# Side-chain substitutions in a minibinder for ribonuclease P protein

Target, the bacterial ribonuclease P protein component: MSARQLVPLRGHAATEELVRRGKRWRDPSGRVQVIALPRAESPLLCYIVIVSRAICPRAVGRNRIRRLLRESLRKIANDHPELVAPYSAIALRWLAAAPVRECKRLRLGDVLPAVRAALQKPLSPQ

Starting binder, 77 residues: QYDYEDDDDDDDDDDDDDDDELFEMLLDIWIDLEDIYEALEAAGAGGSSELLRMIKAAIEMVYSLIYENYFAQQQQQ

Structure prediction before any mutation:
Amino acid sequence: MSARQLVPLRGHAATEELVRRGKRWRDPSGRVQVIALPRAESPLLCYIVIVSRAICPRAVGRNRIRRLLRESLRKIANDHPELVAPYSAIALRWLAAAPVRECKRLRLGDVLPAVRAALQKPLSPQ
Amino acid sequence: QYDYEDDDDDDDDDDDDDDDELFEMLLDIWIDLEDIYEALEAAGAGGSSELLRMIKAAIEMVYSLIYENYFAQQQQQ
Repeated sequence: MSARQLVPLRGHAATEELVRRGKRWRDPSGRVQVIALPRAESPLLCYIVIVSRAICPRAVGRNRIRRLLRESLRKIANDHPELVAPYSAIALRWLAAAPVRECKRLRLGDVLPAVRAALQKPLSPQ
Repeated sequence: QYDYEDDDDDDDDDDDDDDDELFEMLLDIWIDLEDIYEALEAAGAGGSSELLRMIKAAIEMVYSLIYENYFAQQQQQ
């Protein structure tokens, strides 16, 4: 299965559809929430990553988590394309709050397993 | 030594604020409200339709802010 091309989610209609109609579930450890829409005709996978101030009060920490989430999704789409094949859009929300110092030390190995586990075991139907 | 060790207050400022921070904040609030609505429904709060209506009203207010600040600009004459 060929890797999907990932593009940032944009536009009013796409964002509203994802938030209002997307299926939502969490990985088993509760560290990441996936919000996803089923596959459409387009070969693109639209994505957005979300890290709130409640997770980390400093932008440097939030942006590091955002980068790790994007890298995790990209790596999964490349290495395990079957895990993203059912979807046309995915939002990843990081839920594991931590002090700024810990957020700044996160690595791909801290984030990727949660994202992969969520995509391996979707709990929401539709 | 000890006052040097705890440096997470102001040693690494928010120098990375070039993103759509307001958009992501509003989007995060919107998703939280949708999650709360869904959780209350799942917990059997359907008998408390007033609370569910209040949450829906909040969702529509947040959506309107997002639309006015970010989506309405896409549609032009």

The target site combines nonpolar side chains (Val19, Ile35, Ile50) with many arginines, including Arg24, Arg53, Arg66 and Arg93. The binder meets it mainly through helices 2 and 3.

All structures and outcomes here are computed, and no affinity is measured. Each trial alters the template, the best binder so far, and substituted residues are always the binder's.

## Trial 1: Gln23, Trp27 and His63

Glutamine goes in place of Phe23, tryptophan in place of Leu27 and histidine in place of Tyr63. The old residues respectively graze target Ile48, rest on Ile50 and hydrogen-bond to Glu16.

The combination is predicted to destabilize the complex. No reliable pose emerges, and the cause cannot be assigned to one substitution.

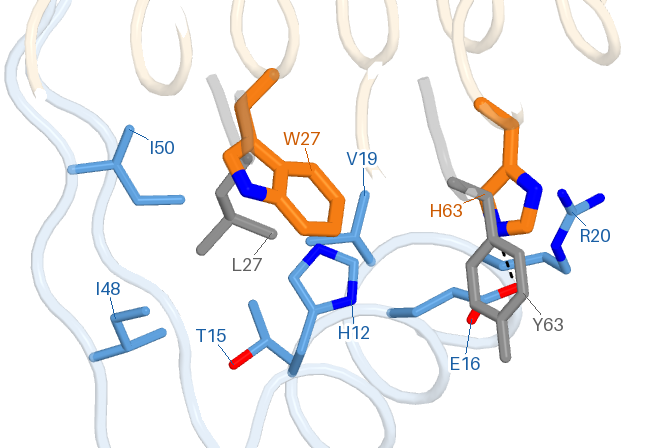
Trp27 and His63 near target Glu16 and Ile50, with old side chains gray, new ones orange and target residues blue. Throughout, dashed lines are the polar contacts of just the one model drawn; some don't hold up in repeat predictions, and the text doesn't count them.

## Trial 2: Ser5, Phe30 and Val34

This trial puts serine in place of Glu5, phenylalanine in place of Trp30 and valine in place of Glu34. Glu5 lacks steady contacts, Trp30 covers target Glu16, Val19 and Arg20, and Glu34 skims the site.

Predicted affinity is essentially unchanged. Phe30 keeps only target Arg20, suggesting that the full tryptophan ring is dispensable.

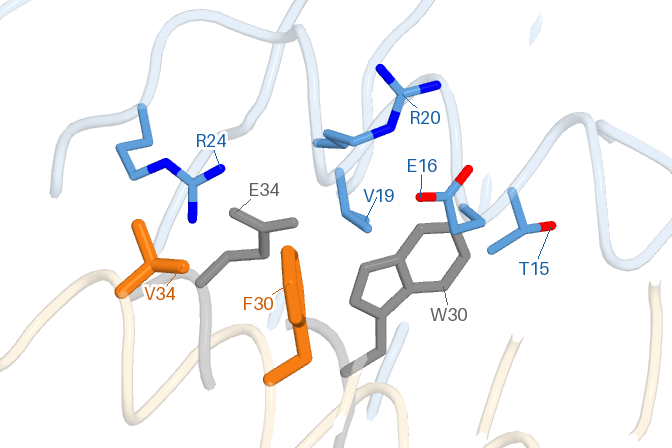
Phe30 and Val34 with target Val19, Arg20 and Arg24.

## Trial 3: Gly13, Lys21 and Leu71

Glycine stands in place of the unengaged Asp13, lysine in place of Glu21 and leucine in place of Phe71. Glu21 pairs with target Arg53 and Arg62, while Phe71 lies against Gly11, His12 and Thr15.

The modelled interface holds level. None of the new residues makes steady contact, but the pose shifts and binder Tyr70 reaches target His12, perhaps compensating.

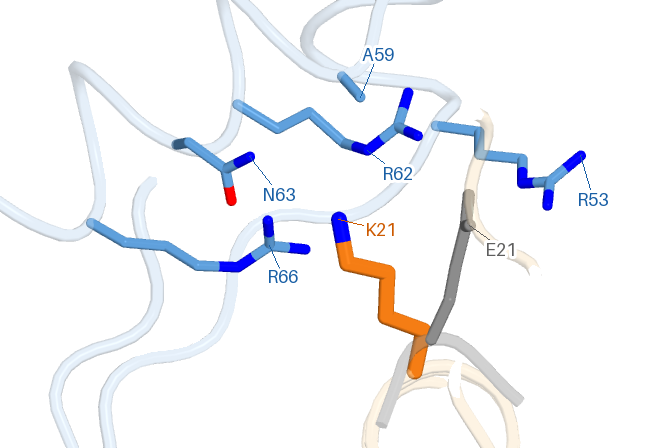
Lys21 with target Arg53, Arg62 and Arg66.

## Trial 4: Gln27, Trp63 and Leu71

Here glutamine is in place of Leu27, tryptophan in place of Tyr63 and leucine in place of Phe71. The originals contact target Ile50, Glu16 and the His12 region, respectively.

This variant is expected to be a weaker binder, and its pose is uncertain. Leu71 is tolerated in trial 3, so suspicion falls on positions 27 and 63.

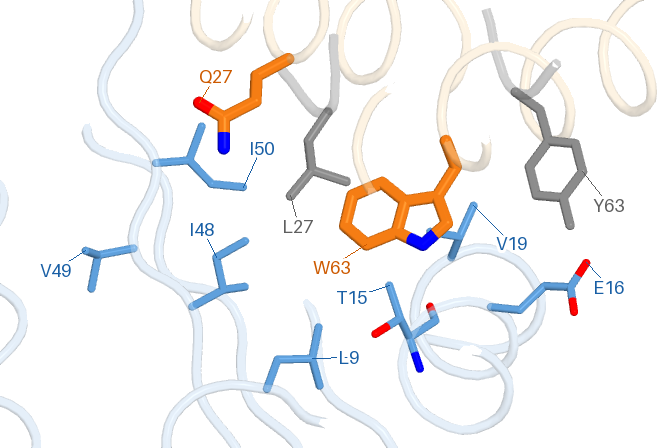
Gln27 and Trp63 with target Glu16 and Ile50.

## Trial 5: Met10, His16 and Thr31

The binder receives methionine in place of Asp10, histidine in place of Asp16 and threonine in place of Ile31. The loop aspartates make little or no contact, whereas Ile31 sits against target Val19, Ile35 and Arg93.

The set is computed to be unfavorable, with no dependable pose. Smaller, polar threonine may suit that largely nonpolar patch poorly, though the lost negative charges could also matter.

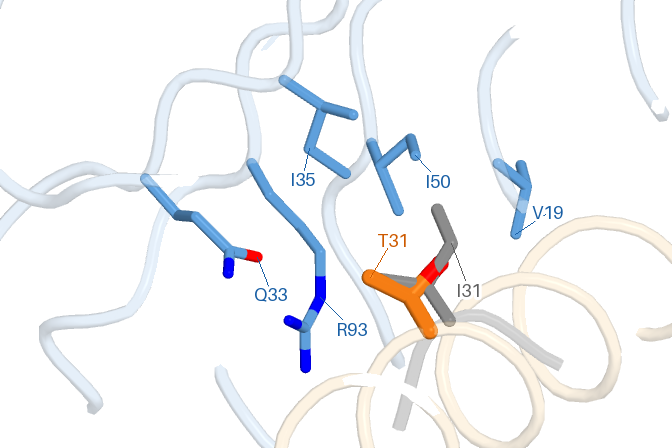
Thr31 with target Val19, Ile35 and Arg93.

## Trial 6: Asp25

Helix 2 takes aspartate in place of Met25, which has no steady target partner.

The substitution is expected to enhance affinity. Asp25 forms a salt bridge with target Arg53, packs against it and hydrogen-bonds to its backbone. The likely reason is that a short carboxylate can satisfy both the arginine's charge and its main chain. This design becomes the template.

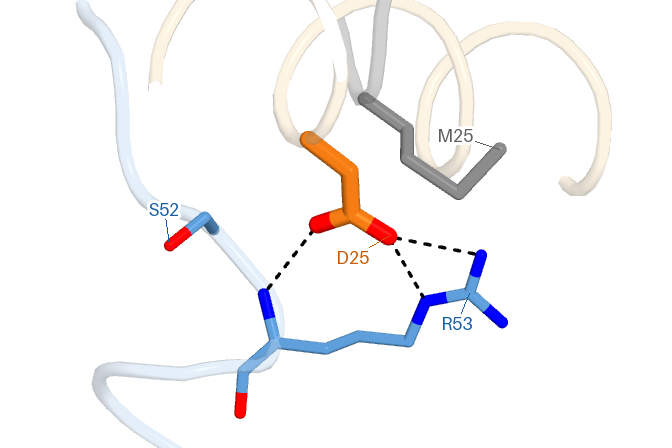
Asp25 with target Ser52 and Arg53.

## Trial 7: Pro35

Proline goes in place of Asp35, which pairs with target Arg24 and hydrogen-bonds to Gln33.

The change is computed to be neutral. Pro35 retains only packing on target Arg24, and binder Glu38 loses its salt bridge there. A new hydrogen bond from the binder's Ile31 backbone to that arginine may offset the losses.

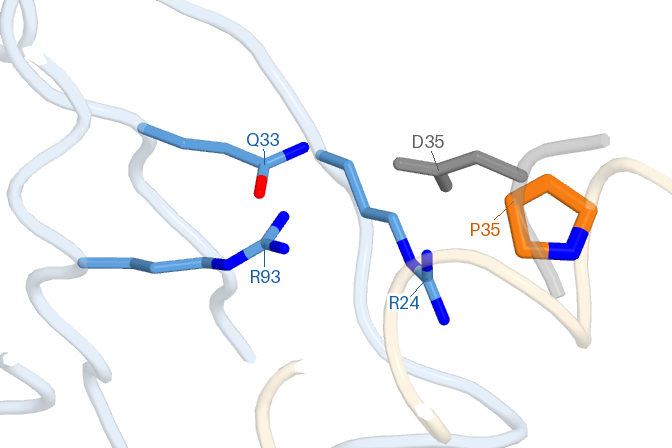
Pro35 with target Arg24 and Gln33.

## Trial 8: Ser4, Thr13 and Gln38

This trial places serine in place of Tyr4, threonine in place of Asp13 and glutamine in place of Glu38. Only Glu38 has a firm contact, a salt bridge to target Arg24.

No clear change in affinity is expected. Gln38 merely brushes target Arg20 and Arg24, so the bridge seems expendable.

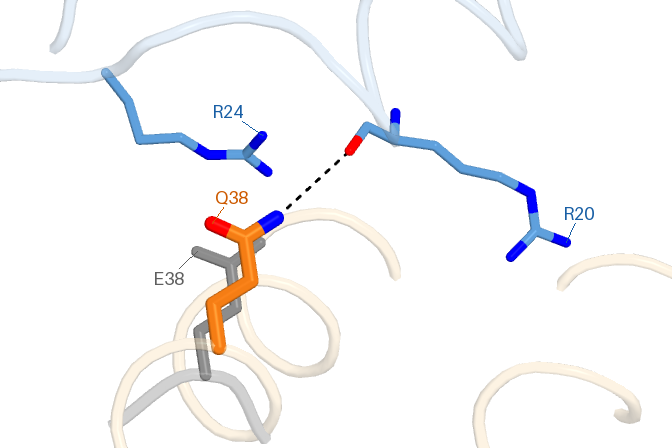
Gln38 with target Arg20 and Arg24.

## Trial 9: Ile21, Ala71 and Asp74

Isoleucine stands in place of Glu21, alanine in place of Phe71 and aspartate in place of Gln74. Glu21 now pairs with target Arg62 and Arg66, Phe71 covers the His12 region, and Gln74 grazes it.

Predicted stability stays about the same. Ile21 keeps packing on target Arg53 without the salt bridges, and Ala71 loses contact. As in trial 3, neither original side chain appears essential.

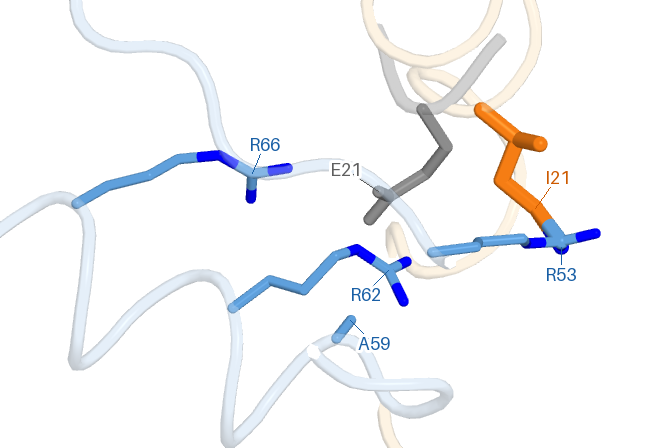
Ile21 with target Arg53, Arg62 and Arg66.

## Trial 10: Ser10 and Val71

The substitutions are serine in place of the unengaged Asp10 and valine in place of Phe71, which touches target Gly11, His12 and Thr15.

The modelled interface neither improves nor deteriorates. Val71 makes no steady contact, but binder Tyr70 reaches target His12 and binder Leu27 reaches target Thr15, possibly filling in.

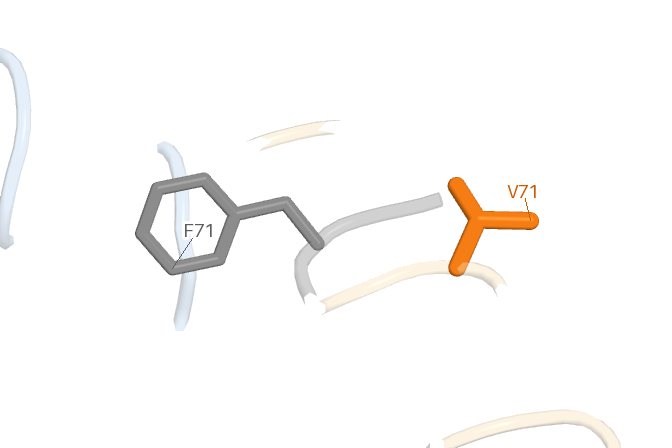
Val71, with the old binder overlaid on the new pose and no target residue near enough to draw.

## Trial 11: Phe30 and His70

Phenylalanine goes in place of Trp30, which covers target Glu16, Val19 and Arg20, and histidine in place of Tyr70, which has no steady partner.

The pair is predicted to stabilize the complex and becomes the template. Phe30 packs on target Val19 and Arg20, while His70 remains free. Binder Phe23 gains target Ile48, and binder Asp35 pairs with target Arg26. The smaller ring may let the helix settle better, but Phe30 brings no gain in trial 2's combination, so credit is uncertain.

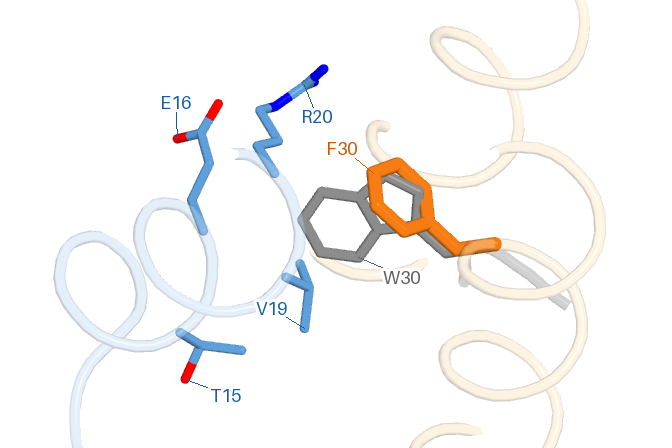
Phe30 with target Glu16, Val19 and Arg20.

## Trial 12: Glu8, Met27 and His71

Glutamate is in place of Asp8, methionine in place of Leu27 and histidine in place of Phe71. Asp8 skims target Lys104, Leu27 rests on Ile50, and Phe71 covers the His12 region.

The modelled interface deteriorates. Glu8 and His71 lack steady contacts, and Met27 lies on target Thr15 and Val19 instead of Ile50. Binder Phe23 and Glu24 also lose packing on the target's Ile48–Ile50 strand. Branched leucine may fit this strand best, though no trial changes it alone.

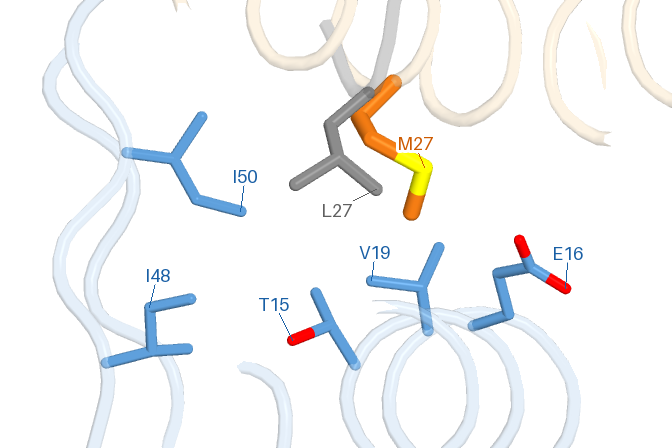
Met27 with target Thr15, Val19 and Ile50.

## Trial 13: Lys67

Helix 3 takes lysine in place of Tyr67, which packs against target His12.

The substitution is expected to reduce affinity. Lys67 gains a salt bridge to target Glu16, but the pose shifts, costing packing on target Ile48 and Ile50 and binder Glu60's bridge to target Arg20. The aromatic ring probably supports the interface better than a flexible, charged chain.

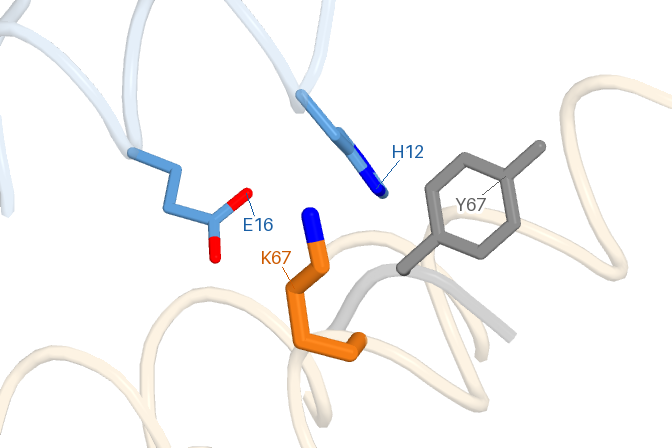
Lys67 with target His12 and Glu16.

## Trial 14: Asn8

Asparagine goes in place of Asp8, which only brushes target Lys104.

The computed effect is negligible. Asn8 has no steady partner, suggesting that this peripheral charge contributes little.

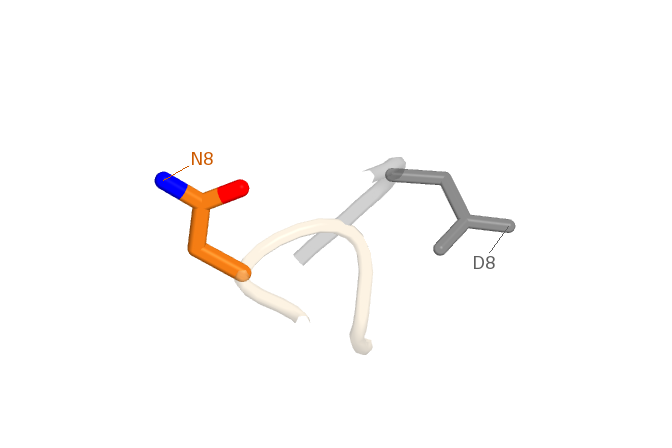
Asn8, with the old binder superimposed on the new pose and no target residue close enough to show.

## Trial 15: Gly12, Gln24 and Ser28

This trial puts glycine in place of the unengaged Asp12, glutamine in place of Glu24 and serine in place of Asp28. Glu24 pairs with target Arg66, packs on Ile50 and Val51, and bonds to the Val51 backbone. Asp28 hydrogen-bonds to target Ser52 and pairs with Arg93.

The result is expected to be a stronger binder and becomes the template. Gln24 hydrogen-bonds to target Arg66 and the backbones of both Val49 and Val51. Ser28 keeps only a bond from its own backbone to target Arg93, while binder Asp9 and Asp14 gain target Lys104 and Ala59. An amide both donates and accepts hydrogen bonds, which may suit the strand edge, although Gln24 is not tested alone.

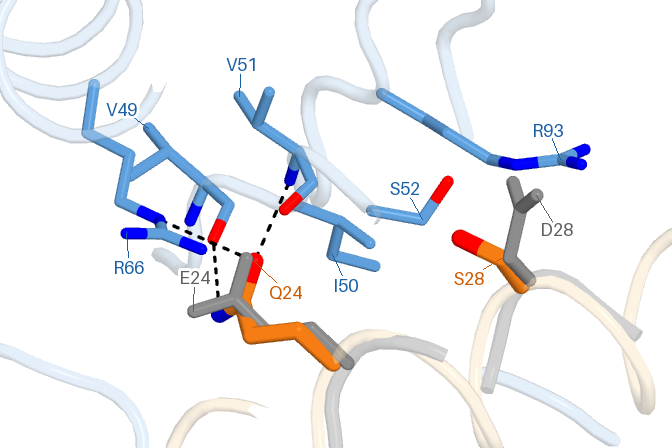
Gln24 and Ser28 with target Val49, Val51, Arg66 and Arg93.

## Trial 16: Met38 and Lys67

Methionine stands in place of Glu38, a partner of target Arg24, and lysine in place of Tyr67, which rests on target His12.

The pair is computed to be unfavorable. Met38 makes no steady contact, and the new contacts of binder Asp9 and Asp14 disappear. Lys67 does pack on target His12, but trials 8 and 13 make it the likelier cause.

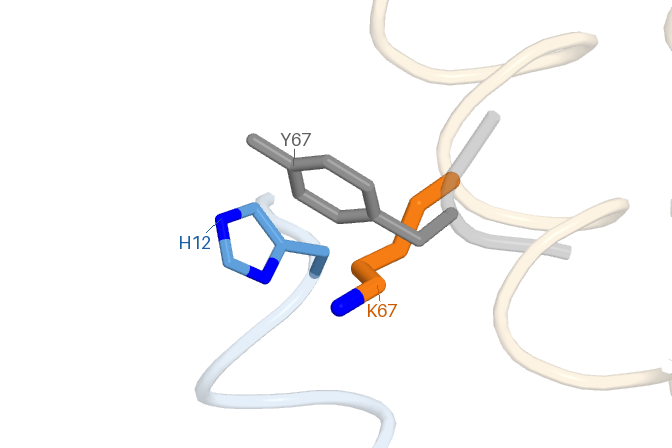
Lys67 with target His12.

## What the target asks of a binder

The best design, from trial 15, carries Gly12, Gln24, Asp25, Ser28, Phe30 and His70. It has a confidently modelled interface and is predicted to bind far better than the start.

Final binder: QYDYEDDDDDDGDDDDDDDDELFQDLLSIFIDLEDIYEALEAAGAGGSSELLRMIKAAIEMVYSLIYENHFAQQQQQ

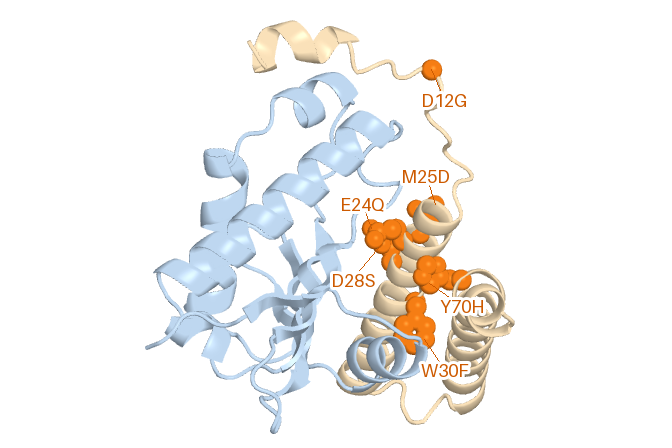
The final complex, with the target pale blue, the binder pale orange and side chains that differ from the start as orange spheres.

The predictions favor a nonpolar center on helix 2: binder Phe23, Leu27, Phe30 and Ile31 against target Ile48, Ile50, Val19 and the arginine stems. Beside it, they favor aspartate at binder position 25 for target Arg53, the one gain traced to a single substitution. The best model also has an amide at binder position 24 for the target's strand backbone, and tyrosines at 63 and 67 facing target Glu16 and His12.

Acidic side chains complement the basic rim, but the predictions tolerate losing those at binder positions 21, 35 and 38, as well as the ring at 71. They argue against lysine at 67 and, less conclusively because other substitutions accompany them, against replacing Leu27, Ile31 or Tyr63.